# A minibinder against a Mesorhizobium glycoside hydrolase-like protein

The target is the Rv2525c-like glycoside hydrolase-like domain-containing protein from an unclassified Mesorhizobium.

Target sequence: MTAQQKAVDLSTPVSDNFLRKMKAIGVETIIRYFDYPDETIKGKTLTPRERRKIAAGGFDLLVVFQHHNNRFSSFTTQRGHDDAVRSMALAQANNQPSGSAVYFGVDGEWGTDPSELAAIVRYFTAAHKVLEAASFRLGVYGSGLVCRQLTERSLVDLCWLANATSWPEFRPAQQSGKWALLQTLPEDCGGINVDFDVIGKNSDYGQFH

Starting binder: EDEDEDDEEYSEELMDELFEELVEEGYEAFIEKMAEAKKKGNPKLHRLYFKVLVKYYNKYEMNEEDED

Predicted starting complex, target first:
Amino acid sequence: MTAQQKAVDLSTPVSDNFLRKMKAIGVETIIRYFDYPDETIKGKTLTPRERRKIAAGGFDLLVVFQHHNNRFSSFTTQRGHDDAVRSMALAQANNQPSGSAVYFGVDGEWGTDPSELAAIVRYFTAAHKVLEAASFRLGVYGSGLVCRQLTERSLVDLCWLANATSWPEFRPAQQSGKWALLQTLPEDCGGINVDFDVIGKNSDYGQFH
Amino acid sequence: EDEDEDDEEYSEELMDELFEELVEEGYEAFIEKMAEAKKKGNPKLHRLYFKVLVKYYNKYEMNEEDED
């Protein structure tokens, strides 16, 4: 498992020292966040300067949008639209190439209830419309259930399976091998909390450099 | 190959007109125009709509630092 953990996700800006450590253990991809300006986590949102630092270190980059996606109330049509537009503004600011992806998080075990699933579908329907128009791919971070339901609706092509073994359909999704990324247990790397990720069988998981 | 500078022959007046159109009609109508330009294989117009969308967002929706 450790030898296959070639991506790392974190909510704080990377240092040169952190990047050297990641390179030394075989990490190939740094996964960073898009968000609105937020006072609670300083530097959460990827900046052009950090993007250039990561690229100069020889890494690929992957981006995930997350703004309170651990709250079910976030999943509305309006938020799907607004979050996607924000992500496109950030993609332009970071010179992120068309054809790469932005992942959006469903950071909870919702969706077995039909009304919960409907809300998540409305969110992703709105986000998909924006990203598709802008020539970017849409991914989802979440449970096996949400990954399956959004894929079956052709709303996402890329799934990042959360390390949440109690969430619906985790085991079937993990065992299918169809995920773009599989999150593993969190770790502390020199005072920085990170999650390592296993890259799936497809070499194109929406990353860019 | 994608030399946006060649495609930037559009005047600032046209950019301003499209910007004002976005203000009046809203994101949804503008995003549909962007999608239509993509479908018709008009990459110059598609990039113009994308730039206008982002310009509008940065001006009216966020008070973040304009450094990038």

All structures and effects on binding described here are computed predictions, not laboratory measurements.

## Helices 2 and 3 and the target surface

The first variant changes binder methionine 62 to glutamate, and predicted affinity increases. Met62, in helix 3, lies against target Pro37 and Arg86. Glu62 keeps the proline contact and forms a salt bridge with the arginine, which suggests that an opposite charge suits this neighbour better than a nonpolar chain. This variant becomes the incumbent, the design on which further edits are made.

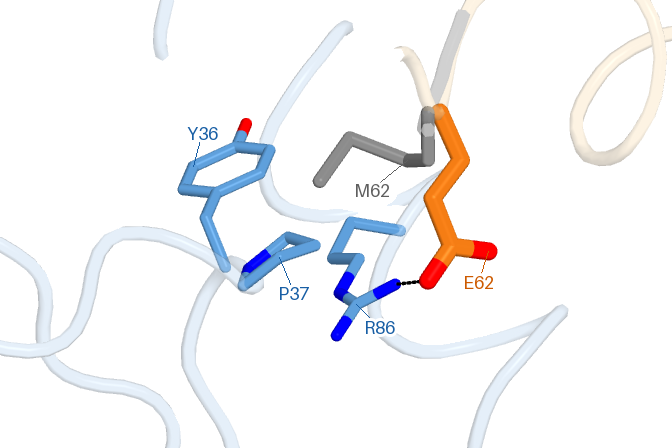
Methionine 62 to glutamate, with the old side chain gray, the new one orange, and target Tyr36, Pro37 and Arg86 blue. These views use one predicted model apiece and draw its polar contacts as dashes; a bond that most other predictions lack is treated as absent in the text.

Changing methionine 34 to asparagine and tyrosine 57 to phenylalanine puts the binder far behind in the prediction. In the incumbent, Met34 covers target Ala133 and Ala134, while Tyr57 rests on target Val85, Arg86 and Ala89. The variant has no reliably modelled position on the target. A polar amide may suit the alanines poorly, but its effect cannot be separated from loss of the tyrosine hydroxyl.

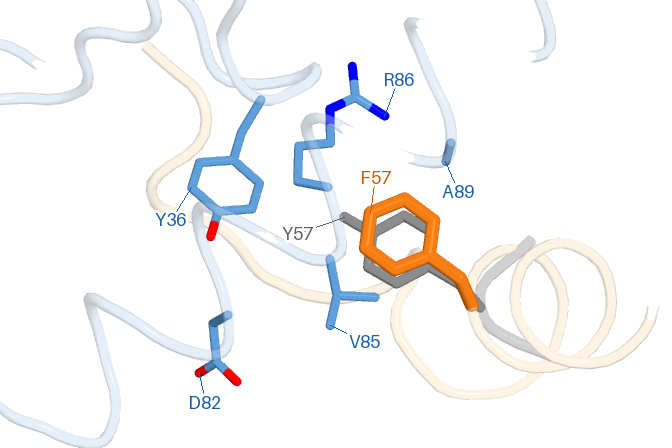
Tyrosine 57 to phenylalanine, overlaid on the incumbent's pose near target Asp82, Val85, Arg86 and Ala89.

The next variant pairs glutamate 28 to arginine with phenylalanine 50 to tryptophan, and predicted affinity decreases sharply. Binder Glu28 only grazes target Lys129, whereas Phe50 nestles among target Met88, Gln92 and Ala134. After the edits, the binder's placement is uncertain. The larger ring may crowd its site, or the arginine may repel the lysine.

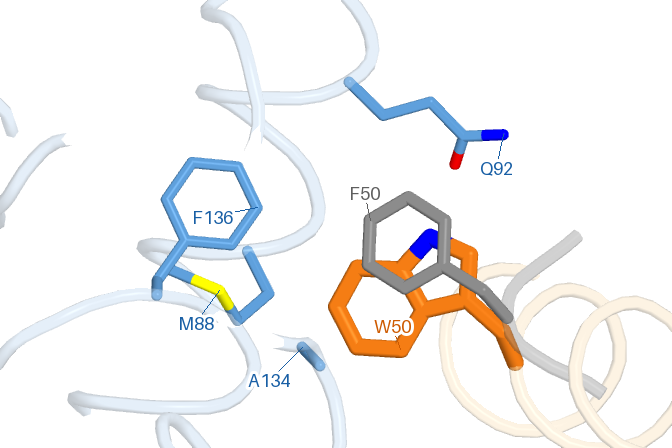
Phenylalanine 50 to tryptophan among target Met88, Gln92, Ala134 and Phe136.

Lysine 38 to tryptophan, on its own, is expected to reduce affinity greatly. Binder Lys38 makes a salt bridge with target Glu132 and a hydrogen bond to its backbone. Tryptophan has neither the charge nor the flexible reach of lysine, and losing those interactions plausibly explains why no convincing complex emerges.

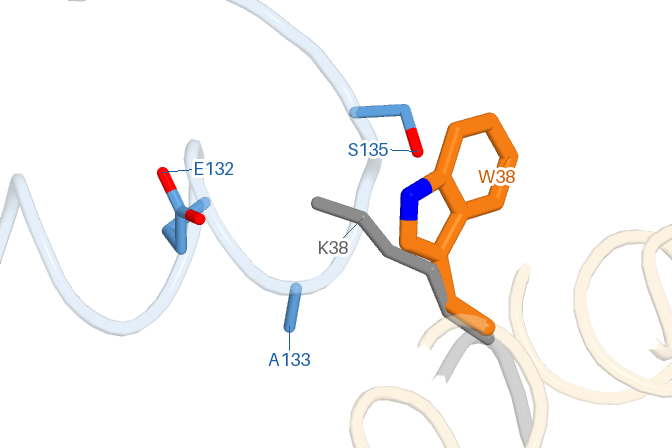
Lysine 38 to tryptophan, overlaid on the incumbent's pose beside target Glu132, Ala133 and Ser135.

A broader variant combines isoleucine 31 to threonine, phenylalanine 50 to glycine, lysine 51 to serine and tyrosine 57 to tryptophan. It comes out far behind in the prediction. Binder Ile31 leans on target Lys129 and Val130, Lys51 skims target Gln92, and the rings at 50 and 57 supply much of the packing from helix 3. The new arrangement is unresolved. Lost nonpolar surface and a helix-loosening glycine are likely causes, though no edit is isolated.

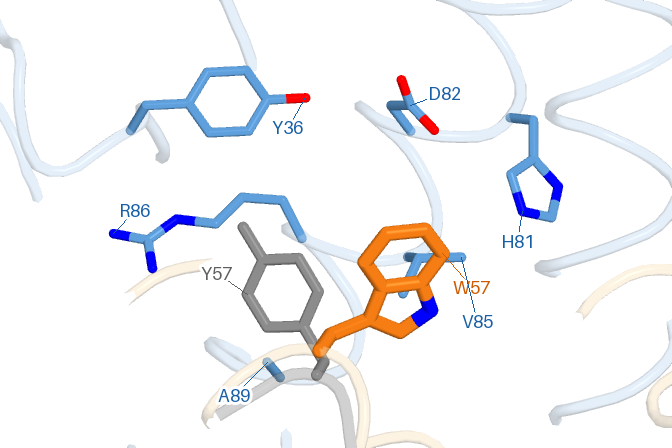
Tyrosine 57 to tryptophan, overlaid on the incumbent's pose near target Asp82, Val85, Arg86 and Ala89.

## The end of helix 3 and the face of helix 2

With glutamate 61 changed to leucine, predicted affinity decreases steeply. Binder Glu61 has no persistent partner on the target, yet the variant cannot be placed with confidence. The contacts do not explain this result.

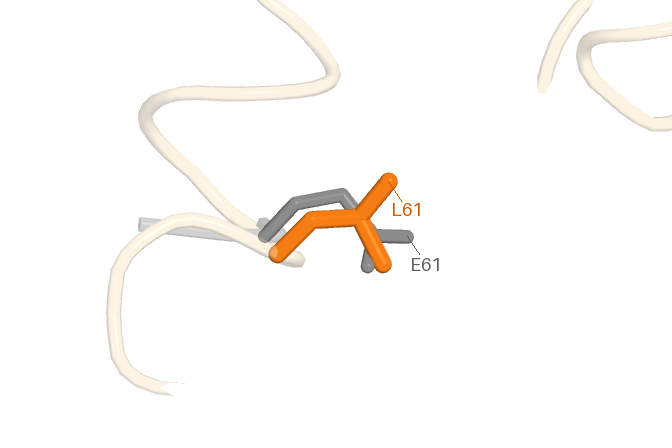
Glutamate 61 to leucine, with no target residue close enough to be drawn.

Methionine 34 to valine, together with asparagine 63 to methionine, is expected to reduce affinity substantially. Binder Asn63 merely brushes target Pro37, while Met34 spans target Ala133 and Ala134. Valine is shorter and less suited to a helix, so it may fail to cover the alanines. With paired edits and no dependable model of the complex, this remains an inference.

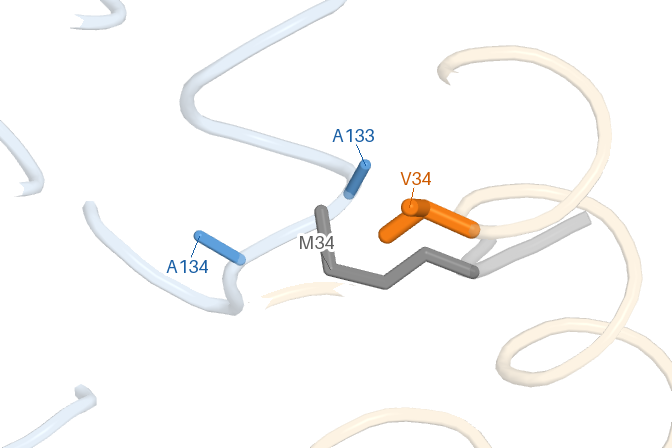
Methionine 34 to valine opposite target Ala133 and Ala134.

Another variant changes tyrosine 27 to isoleucine, isoleucine 31 to asparagine, asparagine 58 to glutamate and glutamate 62 to tyrosine. The prediction puts it far behind. In the incumbent, Tyr27 contacts target His81 and Val85, Ile31 meets target Lys129 and Val130, and Asn58 just reaches target Ala89. The variant finds no clear binding position. A polar residue at 31 could disturb packing, and Tyr62 lacks the charge that pairs with target Arg86.

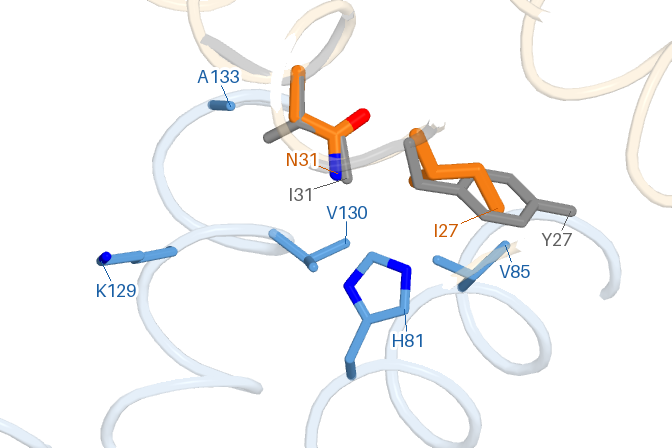
Isoleucine 31 to asparagine and tyrosine 27 to isoleucine, overlaid on the incumbent's pose near target His81, Val85, Lys129 and Val130.

When alanine 35 alone is changed to valine, predicted affinity decreases by a wide margin. Binder Ala35 sits directly against target Ala133, and with valine the docking becomes unreliable. Facing alanines let helices approach closely, so a branched side chain may wedge them apart or strain the binder's own helix. The incumbent still carries only the Glu62 edit.

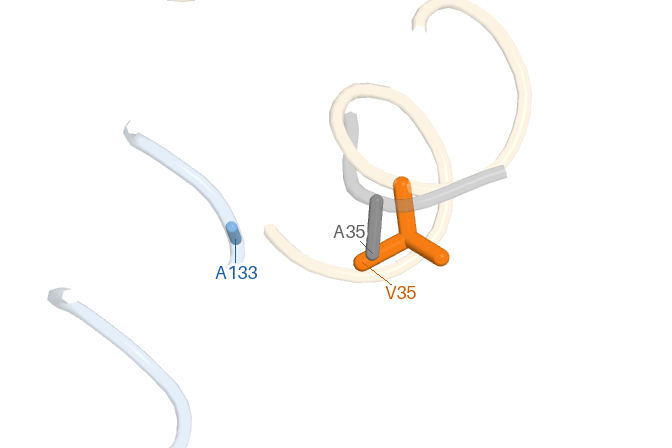
Alanine 35 to valine opposite target Ala133.

Aspartate 16 to glutamate, combined with glutamate 32 to aspartate, is expected to enhance affinity. Binder position 16, in helix 1, has no lasting target contact with either side chain. Glu32 pairs with target Lys129 in the starting design but does not hold that contact in the incumbent, and Asp32 restores the salt bridge. The shorter acid may position its charge better, although a contribution from Glu16 cannot be excluded. Both edits are carried forward.

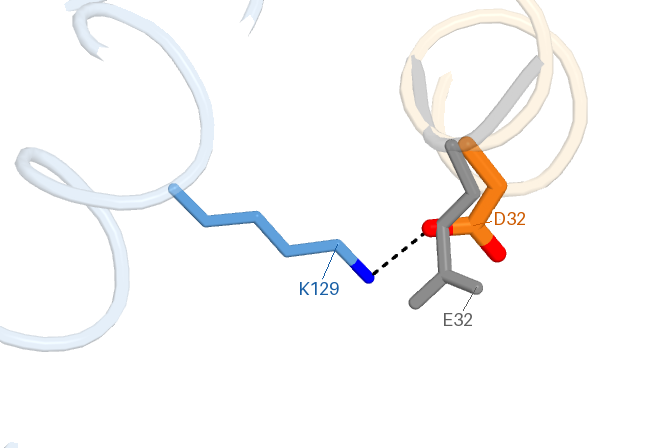
Glutamate 32 to aspartate beside target Lys129.

The following variant changes isoleucine 31 to valine, methionine 34 to valine, asparagine 63 to leucine and glutamate 65 to leucine. It falls far behind the new incumbent in the prediction. Binder Asn63 now has no regular target contact and Glu65 only grazes target Pro37, whereas Ile31 and Met34 cover target Lys129, Val130, Ala133 and Ala134. Shortening both may leave gaps between the helices, but the modelled complex is too uncertain to show this.

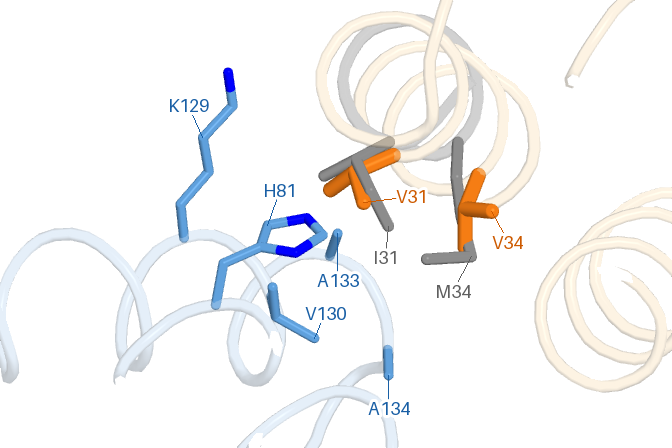
Isoleucine 31 to valine and methionine 34 to valine near target Lys129, Val130, Ala133 and Ala134.

## The target helix bearing His81 and Met88

Tyrosine 27 to serine, glutamate 28 to phenylalanine, phenylalanine 50 to tyrosine and glutamate 67 to leucine are made together, and predicted affinity increases. Binder Ser27 gives up target Val85 but stays against His81 and hydrogen bonds to it. Where Glu28 hardly reaches target Lys129, Phe28 lies across target Thr77, Gln78 and His81. Tyr50 keeps the ring's contacts with target Met88, Gln92, Ala134 and Phe136, adding a hydrogen bond to the Met88 backbone. Position 67, in a loop, remains unengaged.

Other contacts shift as well. Binder Met34 and Leu53 now reach target Met88, Tyr57 trades packing against target Arg86 and Ala89 for a hydrogen bond to Asp82, and binder His46 loses touch with target Ala134. The new aromatic packing and hydrogen bonds plausibly share the gain, but no single edit can be credited. All four pass into the incumbent.

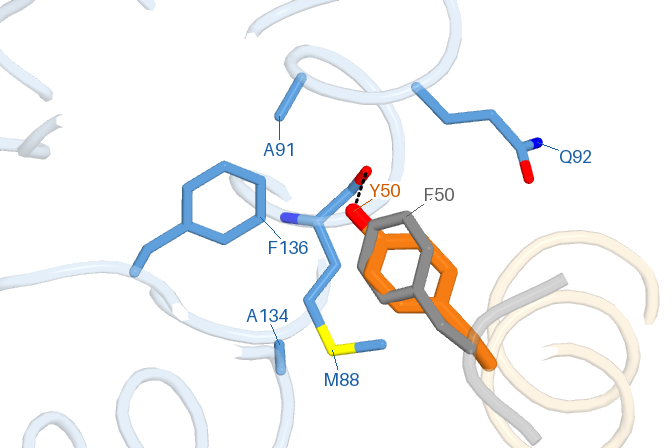
Phenylalanine 50 to tyrosine among target Met88, Ala91, Gln92, Ala134 and Phe136.

A variant with leucine 14 to methionine, phenylalanine 28 to glutamate, lysine 51 to arginine and tyrosine 60 to glutamine comes out behind in the prediction. Binder positions 14 and 60 remain without stable target contacts, and 51 still only skims target Gln92. Glu28 replaces the ring's packing with glancing contacts to target His81 and Lys129. This is the likeliest cost, apparently outweighing new contacts from binder His46 to target Ala134 and from binder Glu61 to target Pro37.

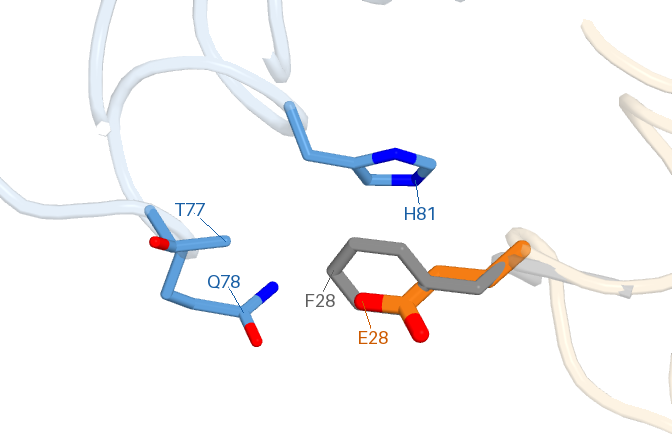
Phenylalanine 28 to glutamate beside target Thr77, Gln78 and His81.

Changing methionine 34 to alanine, histidine 46 to glycine, tyrosine 50 to histidine and tyrosine 57 to leucine is expected to reduce affinity severely. In the incumbent, Met34 and Tyr50 both touch target Met88 and Ala134, His46 hydrogen bonds to the target Ala133 backbone, and Tyr57 to target Asp82. Every replacement is smaller, and the combined loss of packing and polar anchors probably accounts for the absence of a well-defined complex.

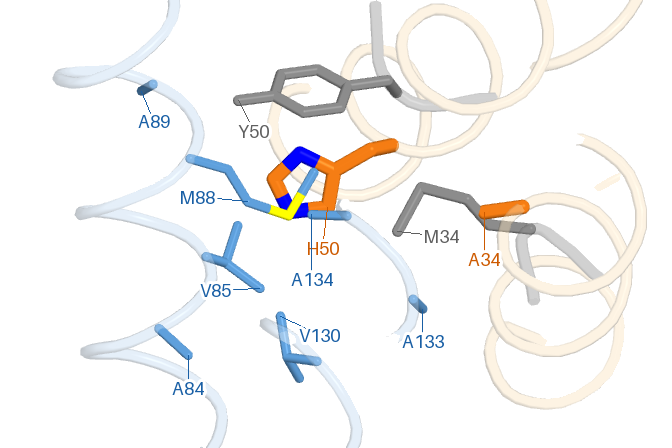
Tyrosine 50 to histidine and methionine 34 to alanine, overlaid on the incumbent's pose near target Met88, Val130, Ala133 and Ala134.

Tyrosine 57 to histidine leaves predicted affinity about unchanged. Binder His57 keeps the contact with target Val85, loses the hydrogen bond to Asp82 and picks up Arg86. Elsewhere, binder Ile31 gains target His81, while Ala35 parts from target Ala133. The exchanges seem to balance, suggesting that the Asp82 bond is replaceable. The incumbent retains Tyr57.

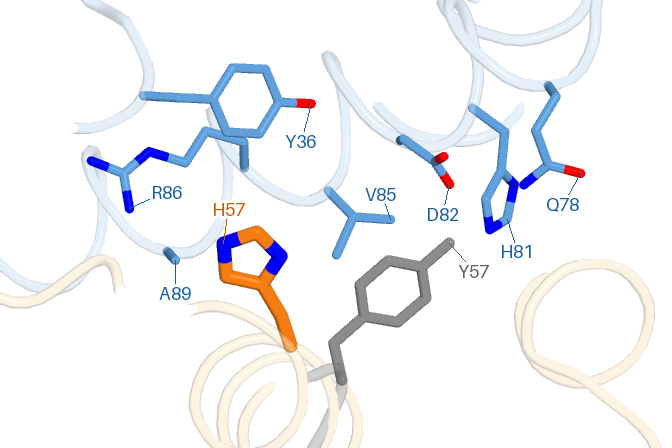
Tyrosine 57 to histidine near target His81, Asp82, Val85 and Arg86.

## Across both target helices

With serine 27 to leucine, phenylalanine 28 to serine, alanine 35 to methionine and valine 54 to methionine, predicted affinity decreases greatly. The binder loses the hydroxyl that bonds to target His81 and the ring beside it. It also gains bulk where Ala35 meets target Ala133 and Val54 meets target Met88 and Ala89. Either lost contact or crowding could explain why its placement becomes doubtful.

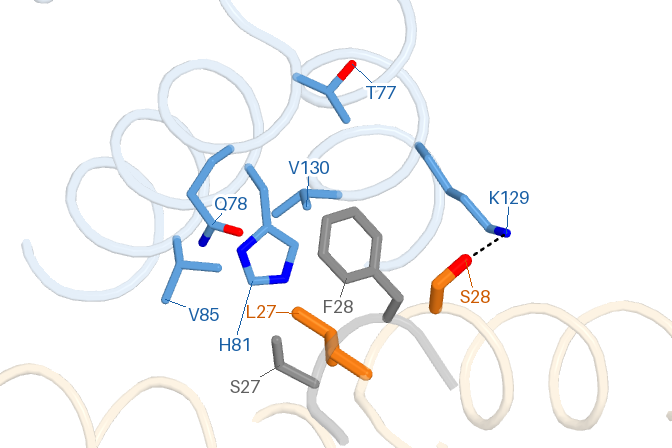
Phenylalanine 28 to serine and serine 27 to leucine near target Thr77, Gln78, His81 and Val85.

A variant combining methionine 34 to phenylalanine, alanine 35 to valine, lysine 38 to glutamate and tyrosine 50 to aspartate lands far behind in the prediction. No trustworthy complex is modelled. Val35 is already costly alone in an earlier incumbent, and Phe34 may crowd the same target alanines. Glu38 replaces a hydrogen bond donor with a like charge near target Glu132, while Asp50 puts an acid into the largely nonpolar site by target Met88. Any of these may contribute.

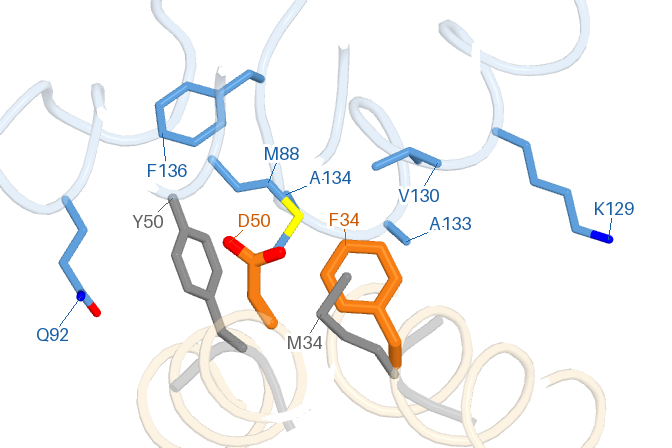
Tyrosine 50 to aspartate and methionine 34 to phenylalanine, overlaid on the incumbent's pose near target Met88, Gln92, Ala133, Ala134 and Phe136.

## The whole interface

The best design overall carries Glu16, Ser27, Phe28, Asp32, Tyr50, Glu62 and Leu67. It comes out far ahead of the start in the prediction, with a confidently modelled interface.

Final binder: EDEDEDDEEYSEELMEELFEELVEEGSFAFIDKMAEAKKKGNPKLHRLYYKVLVKYYNKYEENEEDLD

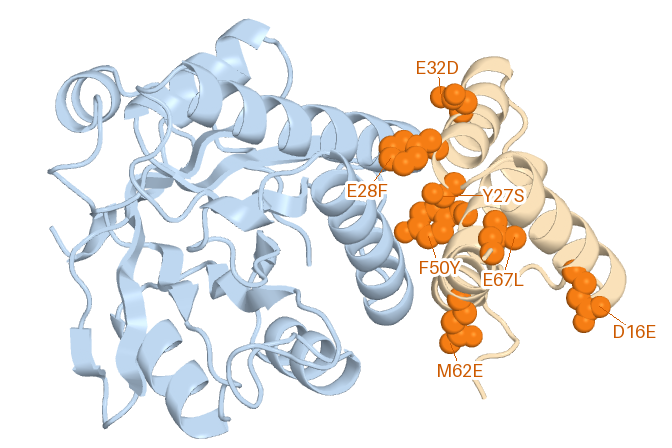
The final complex, with the target pale blue, the binder pale orange and side chains that differ from the start as orange spheres.

The predictions favor a nonpolar centre in which binder Ile31, Met34, Leu53 and Val54 cover target Met88, Ala89, Val130, Ala133 and Ala134, with a small alanine at 35. They also favor Ser27 and Phe28 beside target His81 and Tyr50 against target Met88, though these are supported as a group. At binder position 57, tyrosine or histidine serves against target Val85.

Around this centre, the preferred partners are polar: acids at binder 32 and 62 for target Lys129 and Arg86, and binder Lys38 and His46 for the target backbone at Glu132 and Ala133. The clearest edits to avoid, each tested alone, are valine at 35, tryptophan at 38 and leucine at 61. Combined edits also argue, less directly, against shortening the side chains at 31 and 34 or removing the rings at 28 and 50.